Side-chain swaps in a nanobody against tetratricopeptide repeat protein 30

The target is tetratricopeptide repeat protein 30, from Bilateria.

Target sequence, possibly a single domain: MTAIKDGEYTATIYKLIKDGQYVEAIHILNSQLQKHTKSRAALSLLGYCYYHIQDFTNSAECYEQLTQLHPEVEEYKVYYAQSLYKAGAYPEATKASFVLDNPSSHIKVRRVPSAALKI

Starting nanobody, numbered sequentially like the target: DVQLVESGGGLVHPGGSLRLSCAASGRTSSLRAMGWFRQAPGKDREFVAAIFRKYGFTYYADSVQGRFTISRDNDKNSVYLQMNSLKPEDTAVYYCAARKRLLILTEPEWYSYWGRGTQVTVSS

A model of the two together, with the target as the first chain:
């Protein structure tokens, strides 16, 4: 059996997302995450897919990990705060918003729930 | 709080089968995944299998893939581990575990609740 390259695995997941098969993509991404527990790609795509199917609690968990692993990437902090806000976890979302370095990022949290799509 | 109670352990010959059960009670609505870990004498606790509560996805350690099957009954707040083609190296205490968080199923640190364990012994 030929090993599956990361590029081939990523292309398969992006095709599932493009075709609207988010739950199947989540299944595959969780399997990948168990093998590569700090994978930026798996975590960001999981967060996006959970967000798109309105599982905001699980989306927030993905972005929480990304903010801890990659504190330099402000977009993950925005996505984390957005996911918390959509989940109804308002005290936690407000706290997450206070750590944003860019004032325009605070505006994104409150106005643009689909920002995760750009991943 | 959540309590987990395992059952179904025992002594079995190589090639045999056992079915472990884990019943969860208490505030179970917050649980997102349940799974099984095992610990042989002198070894670290290792991941066996897990199942996502909401989506039903399953994940297995390589050493048990194809031989063990995890399943759930959400109405009974229970998970099961069907263990087939058992080998002496499967001998261990099997622990049921449950978690509120979803991401890393294979690390025991991510599990908030643990059962007391049930002994599985595979021996001639």

All structures and outcomes here come from computed predictions, and no affinity was measured.

In round 1, the binder swap F57->L in CDR2 seemed to diminish predicted affinity relative to the starting design, the first baseline. The phenylalanine had rested against V23, I26 and H27 on a target helix, whereas leucine reached only I26 and H27. A broad ring probably covers this largely nonpolar patch better than a short, branched chain. F57 was kept.

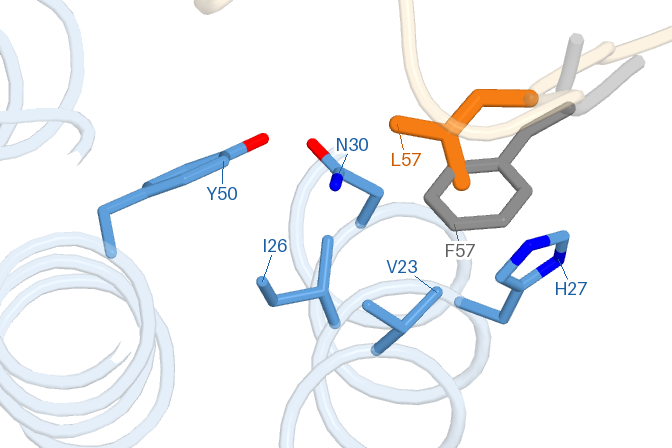
Binder swap F57->L near target V23, I26 and H27, with the old side chain gray, the new one orange and target residues blue. Dashes in these pictures mark polar contacts in a single prediction; the text goes by what most predictions agree on, which may be fewer bonds.

Round 2 combined R32->Y in CDR1 with L103->V and L105->Y in CDR3, and predicted affinity was compromised. Binder L103 had nestled among target L33, L43, E61, C62 and Q65, with its backbone hydrogen-bonded to Q34, but valine retained only Q65. Y32 traded a hydrogen bond to target N58 for one to Y50, and Y105 lay against target N30 and Q34. Underfilling the site around 103 is a plausible cause, though no swap was isolated. The baseline stood.

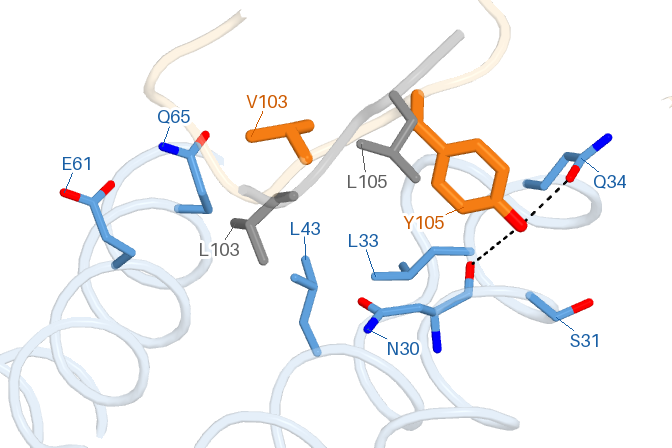
Binder swaps L103->V and L105->Y, with target N30, L33, Q34, L43, E61 and Q65.

Round 3 gave the binder L102->G, I104->Y and T106->Y, all in CDR3, and it was predicted to bind more strongly. Glycine gave up contact with target N58 but kept the backbone hydrogen bond to E61. Y104 preserved isoleucine's contacts with target L33 and T37 and added hydrogen bonds to Q65 and the T37 backbone, as a long ring with a polar tip can. Y106 leaned on target Q34, which threonine had only grazed. The credit could not yet be divided, and all three swaps entered the baseline.

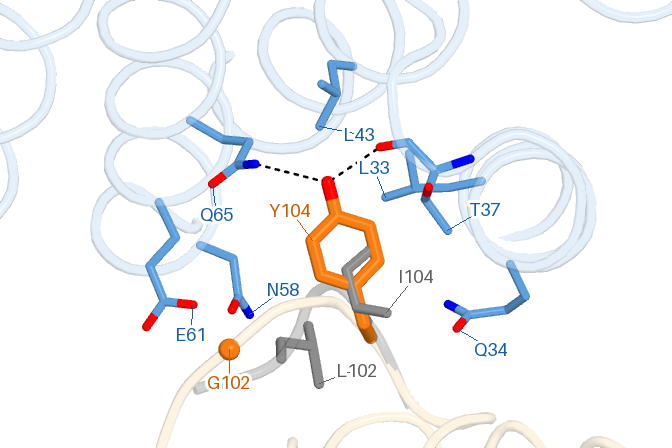
Binder swaps I104->Y and L102->G, with target L33, T37, N58, E61 and Q65.

In round 4, the binder with F57->Y underperformed the baseline in the prediction. Tyrosine still met target V23 and H27 but lost I26, and a new hydrogen bond from binder Y59 to target H27 did not compensate. The added hydroxyl may keep the ring from settling on the nonpolar surface. Phenylalanine stayed.

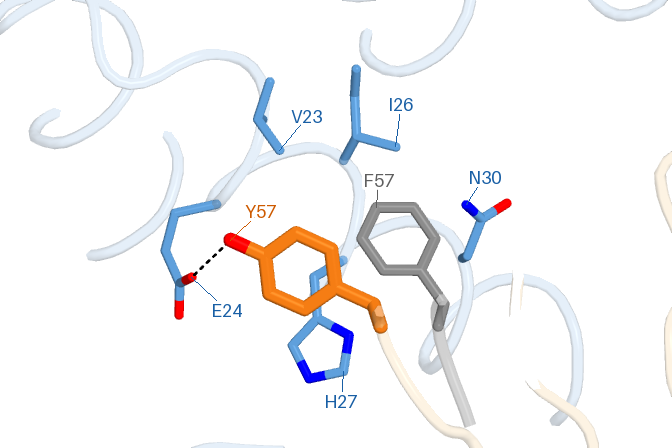
Binder swap F57->Y, with target V23, E24, I26, H27 and N30.

In round 5, R99->K in CDR3 appeared to enhance predicted affinity. Neither arginine nor lysine made steady contact with the target. Elsewhere, binder K54 and Y55 settled against target D55, while binder Y104 lost its hydrogen bond to Q65. These shifts do not clearly explain the gain, which may reflect an indirect effect on the loop's shape. K99 joined the baseline.

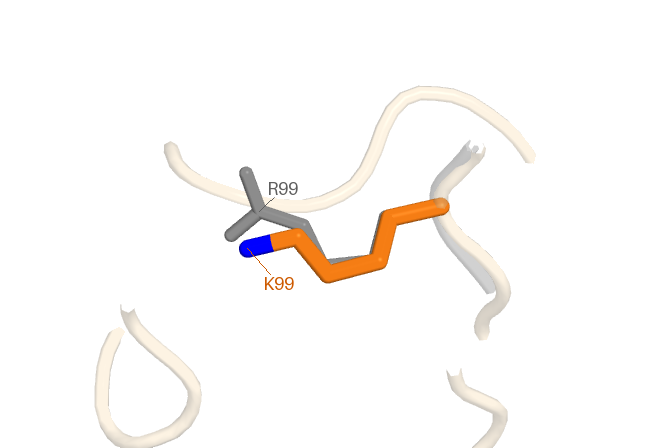
Binder swap R99->K, with no target residue close enough to be drawn.

Round 6 brought together Y59->F in CDR2 with R101->Q and G102->R in CDR3, and predicted affinity was severely compromised. F59 still lay along target H27, N30 and S31 but lacked the hydroxyl that had bonded to the H27 backbone. Q101 lost the salt bridge to target E64, while R102 made one to E61 in place of glycine's backbone hydrogen bond. The whole binder shifted, and its R32 let go of target N58. A new charge pair evidently did not offset the disruption, and the swaps were discarded.

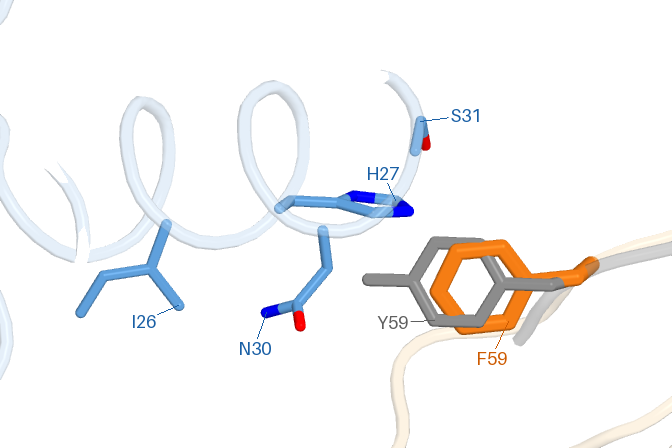
Binder swap Y59->F, with target I26, H27, N30 and S31.

In round 7, with R101->Q alone, the binder was expected to bind about as strongly as before. The salt bridge to target E64 vanished again, and glutamine only brushed E61. That bridge therefore seems dispensable, perhaps because water competes well for such charges. The drop in round 6 more likely came from F59, R102 or the combination. The baseline kept R101.

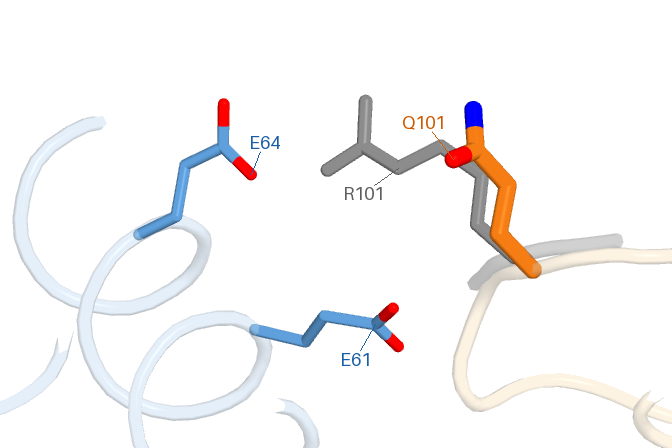
Binder swap R101->Q, with target E61 and E64.

In round 8, the binder carrying T58->S in CDR2 along with L105->I and Y106->H fell short of the baseline in predicted binding. Position 58 hardly reached target H27 in either form, and I105 reproduced leucine's packing and backbone hydrogen bond with target Q34. H106 hydrogen-bonded to Q34 where tyrosine had leaned on it. Binder K54 and Y55 lost their packing against target D55, but that had also happened harmlessly in round 7. The contacts offer no clear explanation, and nothing was carried forward.

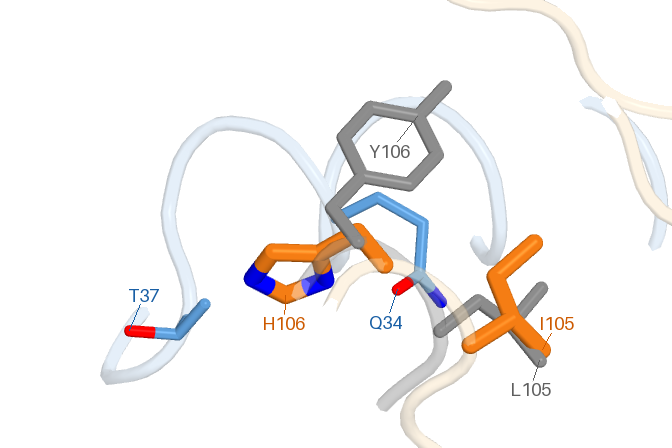
Binder swaps L105->I and Y106->H, with target Q34 and T37.

In round 9, Y55->L in CDR2, together with Y104->V and Y106->W, seemed to leave predicted affinity roughly intact. L55 abandoned target I53 and D55 for I26, and V104 held only T37. W106 also reached target T37 and hydrogen-bonded to the Q34 backbone. The binder moved, sliding its F57 from target V23 and I26 toward N30, S31 and Q34. The new contacts may have balanced the losses, so this tie does not show that each swap is harmless alone. The baseline was unchanged.

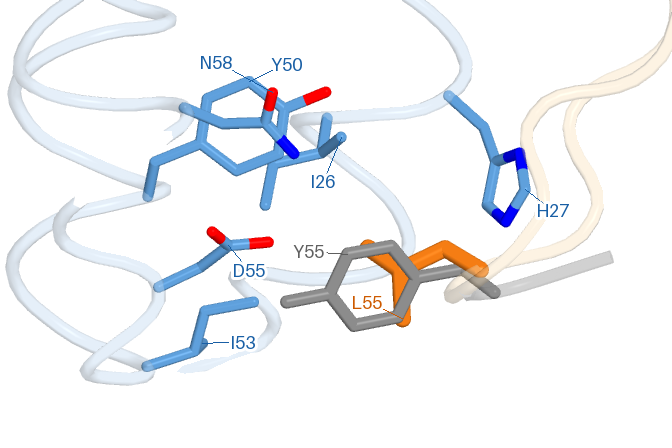
Binder swap Y55->L, with target I26, H27, Y50, I53 and D55.

Round 10 tested R32->K, and predicted affinity improved. In the baseline, arginine now had both a hydrogen bond to target N58 and a salt bridge to E61, and lysine made the same connections. A positive charge suits this polar, acidic spot, and the slimmer lysine may fit it more easily, but the contacts do not distinguish the two. K32 was adopted.

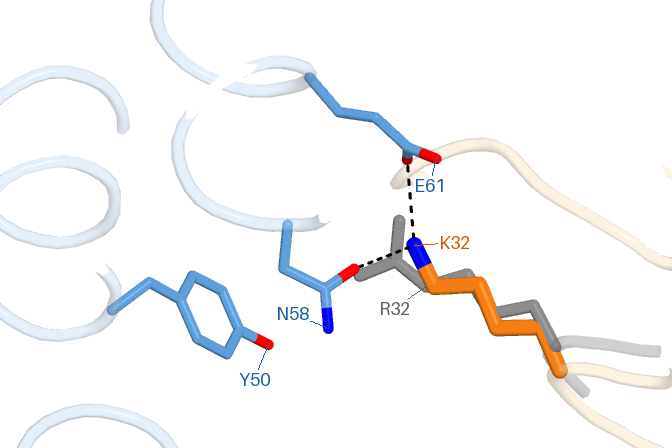
Binder swap R32->K, with target Y50, N58 and E61.

In round 11, given L103->H, the binder was predicted to bind less strongly. Histidine kept leucine's contacts with target L33, E61 and C62 and the backbone hydrogen bond to Q34. The difference presumably lies in chemistry, since a flat, polar ring is costly to bury beside leucine and cysteine unless its nitrogens find partners. L103 remained.

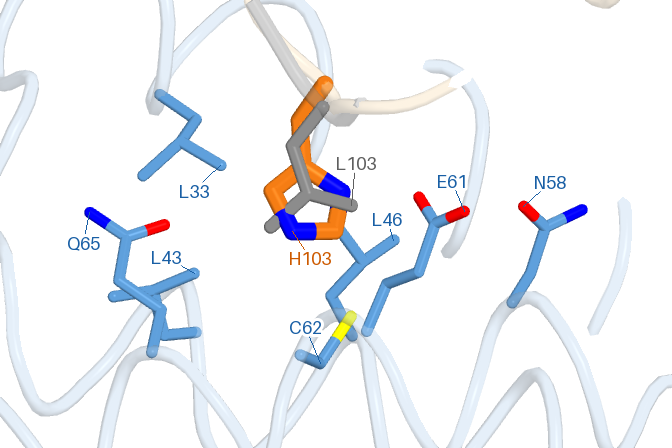
Binder swap L103->H, with target L33, L43, E61, C62 and Q65.

In round 12, the binder with Y106->T roughly matched the baseline's predicted binding. The restored threonine scarcely reached target Q34, while binder Y59 moved toward Q34 and lost its hydrogen bond to the H27 backbone. Neither that bond nor the ring at 106 appears essential, which points to positions 102 and 104 as likelier sources of the gain in round 3. The baseline retained Y106.

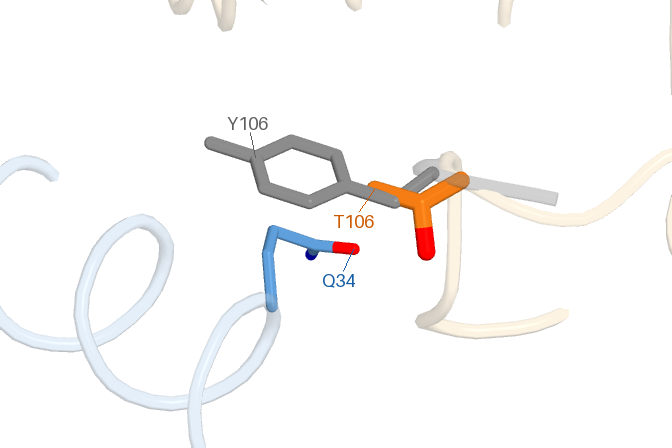
Binder swap Y106->T, with target Q34.

In round 13, F57->P appeared to lower predicted affinity. Proline touched only target H27, leaving V23 and I26 uncovered, and binder Y59 drew away from H27. Proline is compact and also constrains the backbone, so it may have disturbed CDR2 as well. Like leucine and tyrosine, it covered less of the patch than phenylalanine, and it was set aside.

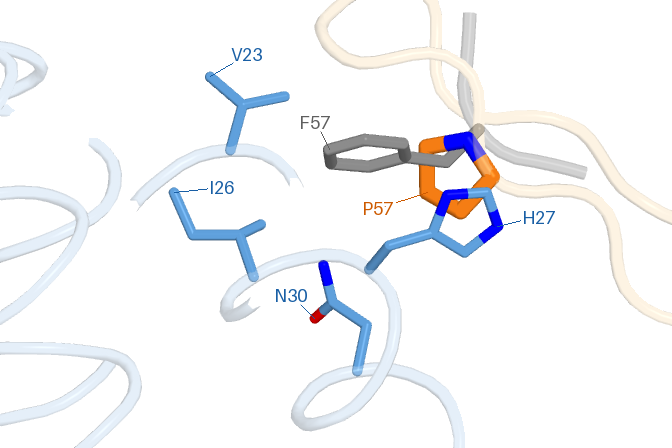
Binder swap F57->P, with target V23, I26, H27 and N30.

Round 14 paired K32->Y with the CDR2 swaps F52->H and F57->H, and predicted affinity was badly compromised. Y32 lost lysine's bonds to target N58 and E61, while position 52 made only glancing contact before and after. H57 covered target V23, I26 and H27 and even hydrogen-bonded to the V23 backbone, but binder L103 lost its backbone bond to Q34. The missing charge and the more polar ring at 57 are both suspects, and this round cannot separate them. The baseline held.

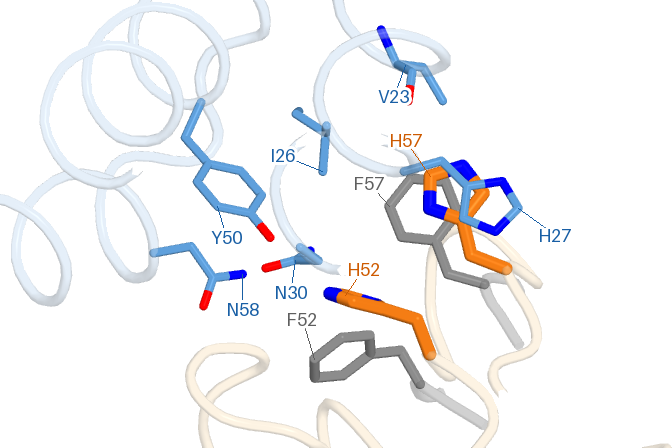
Binder swaps F57->H and F52->H, with target V23, I26, H27, N30, Y50 and N58.

In round 15, with Y104->I, the binder was expected to bind more weakly. Isoleucine still met target L33 and T37, but it lost Q65 and could not hydrogen-bond to the T37 backbone. This reversal suggests that tyrosine's reach and hydroxyl contributed to the gain in round 3. Valine had been tolerated here in round 9, but only alongside other swaps and in a shifted pose. Y104 was kept.

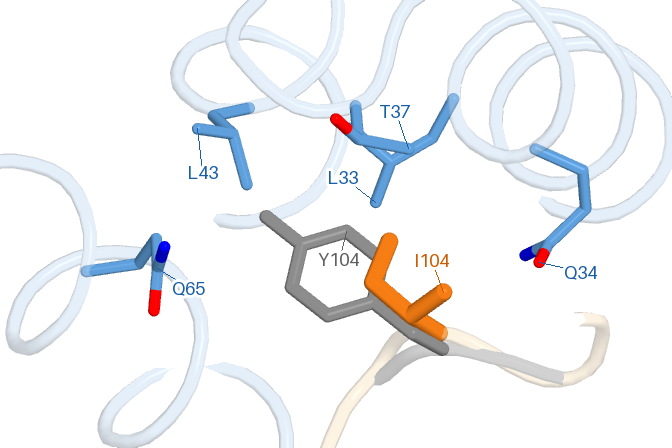
Binder swap Y104->I, with target L33, Q34, T37, L43 and Q65.

In round 16, the binder with Y106->S came out about level with the baseline in predicted binding. Like threonine, serine made only faint contact with target Q34, again suggesting that this position needs little bulk. Binder F57 slipped from target V23 and I26 toward N30, while binder Y55 took up V23. Such sharing may explain the tie, and it cautions against tracing the value of F57 to any one contact. The baseline did not change.

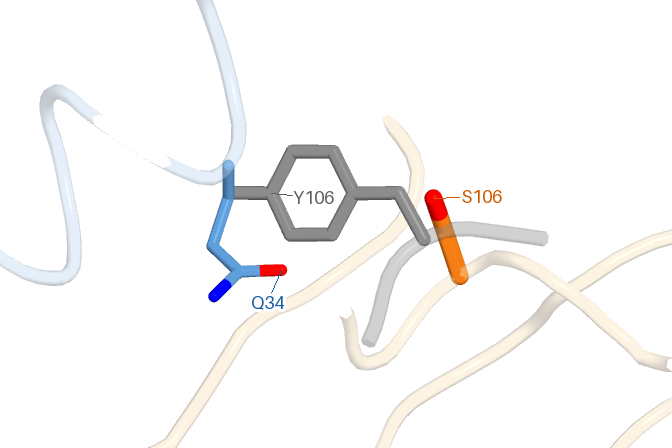
Binder swap Y106->S, with target Q34.

In round 17, Y55->R, Y59->N and L103->V together seemed to diminish predicted affinity sharply. R55 formed a salt bridge with target D55 and a hydrogen bond to the I53 backbone. N59 bonded to the target's N30 backbone but gave up the ring's contact with H27, N30 and S31, and V103 no longer reached E61. The new polar bonds apparently could not repay the lost packing, although no single swap can be blamed. None was adopted.

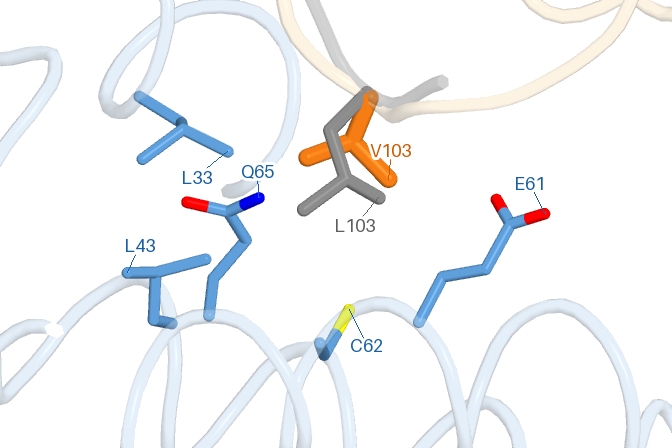
Binder swap L103->V, with target L33, L43, E61, C62 and Q65.

The best design was the baseline set in round 10, carrying R32->K, R99->K, L102->G, I104->Y and T106->Y. It was predicted to bind far better than the start, with a confidently modelled interface.

Final nanobody: DVQLVESGGGLVHPGGSLRLSCAASGRTSSLKAMGWFRQAPGKDREFVAAIFRKYGFTYYADSVQGRFTISRDNDKNSVYLQMNSLKPEDTAVYYCAAKKRGLYLYEPEWYSYWGRGTQVTVSS

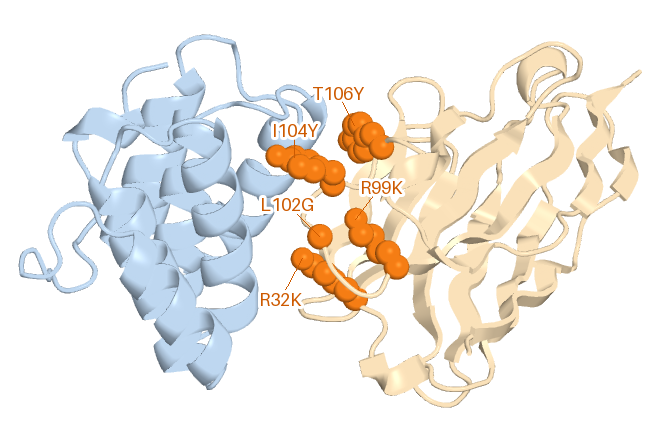
The final complex, with the target pale blue, the binder pale orange and the side chains that differ from the start as orange spheres.

For this target, the predictions favor nonpolar packing along the helices, supported by a few polar anchors. The clearest preferences are binder F57 over target V23, I26 and H27, binder L103 against target L33 and C62, and binder Y104 reaching target Q65 and the T37 backbone. Lysine is preferred to arginine at binder position 32, beside target N58 and E61, and also at 99, away from the interface.

The models also support keeping the CDR3 backbone bonds, from binder G102 to target E61 and from binder L103 and L105 to target Q34. Binder K54 and Y55 engage target D55, and binder Y59 lies along target H27, N30 and S31, although these residues were never swapped alone. Binder positions 101 and 106 look the most forgiving. The predictions argue against smaller or more polar side chains at 57 and 103, against isoleucine at 104, and against trading established packing for an extra salt bridge or hydrogen bond.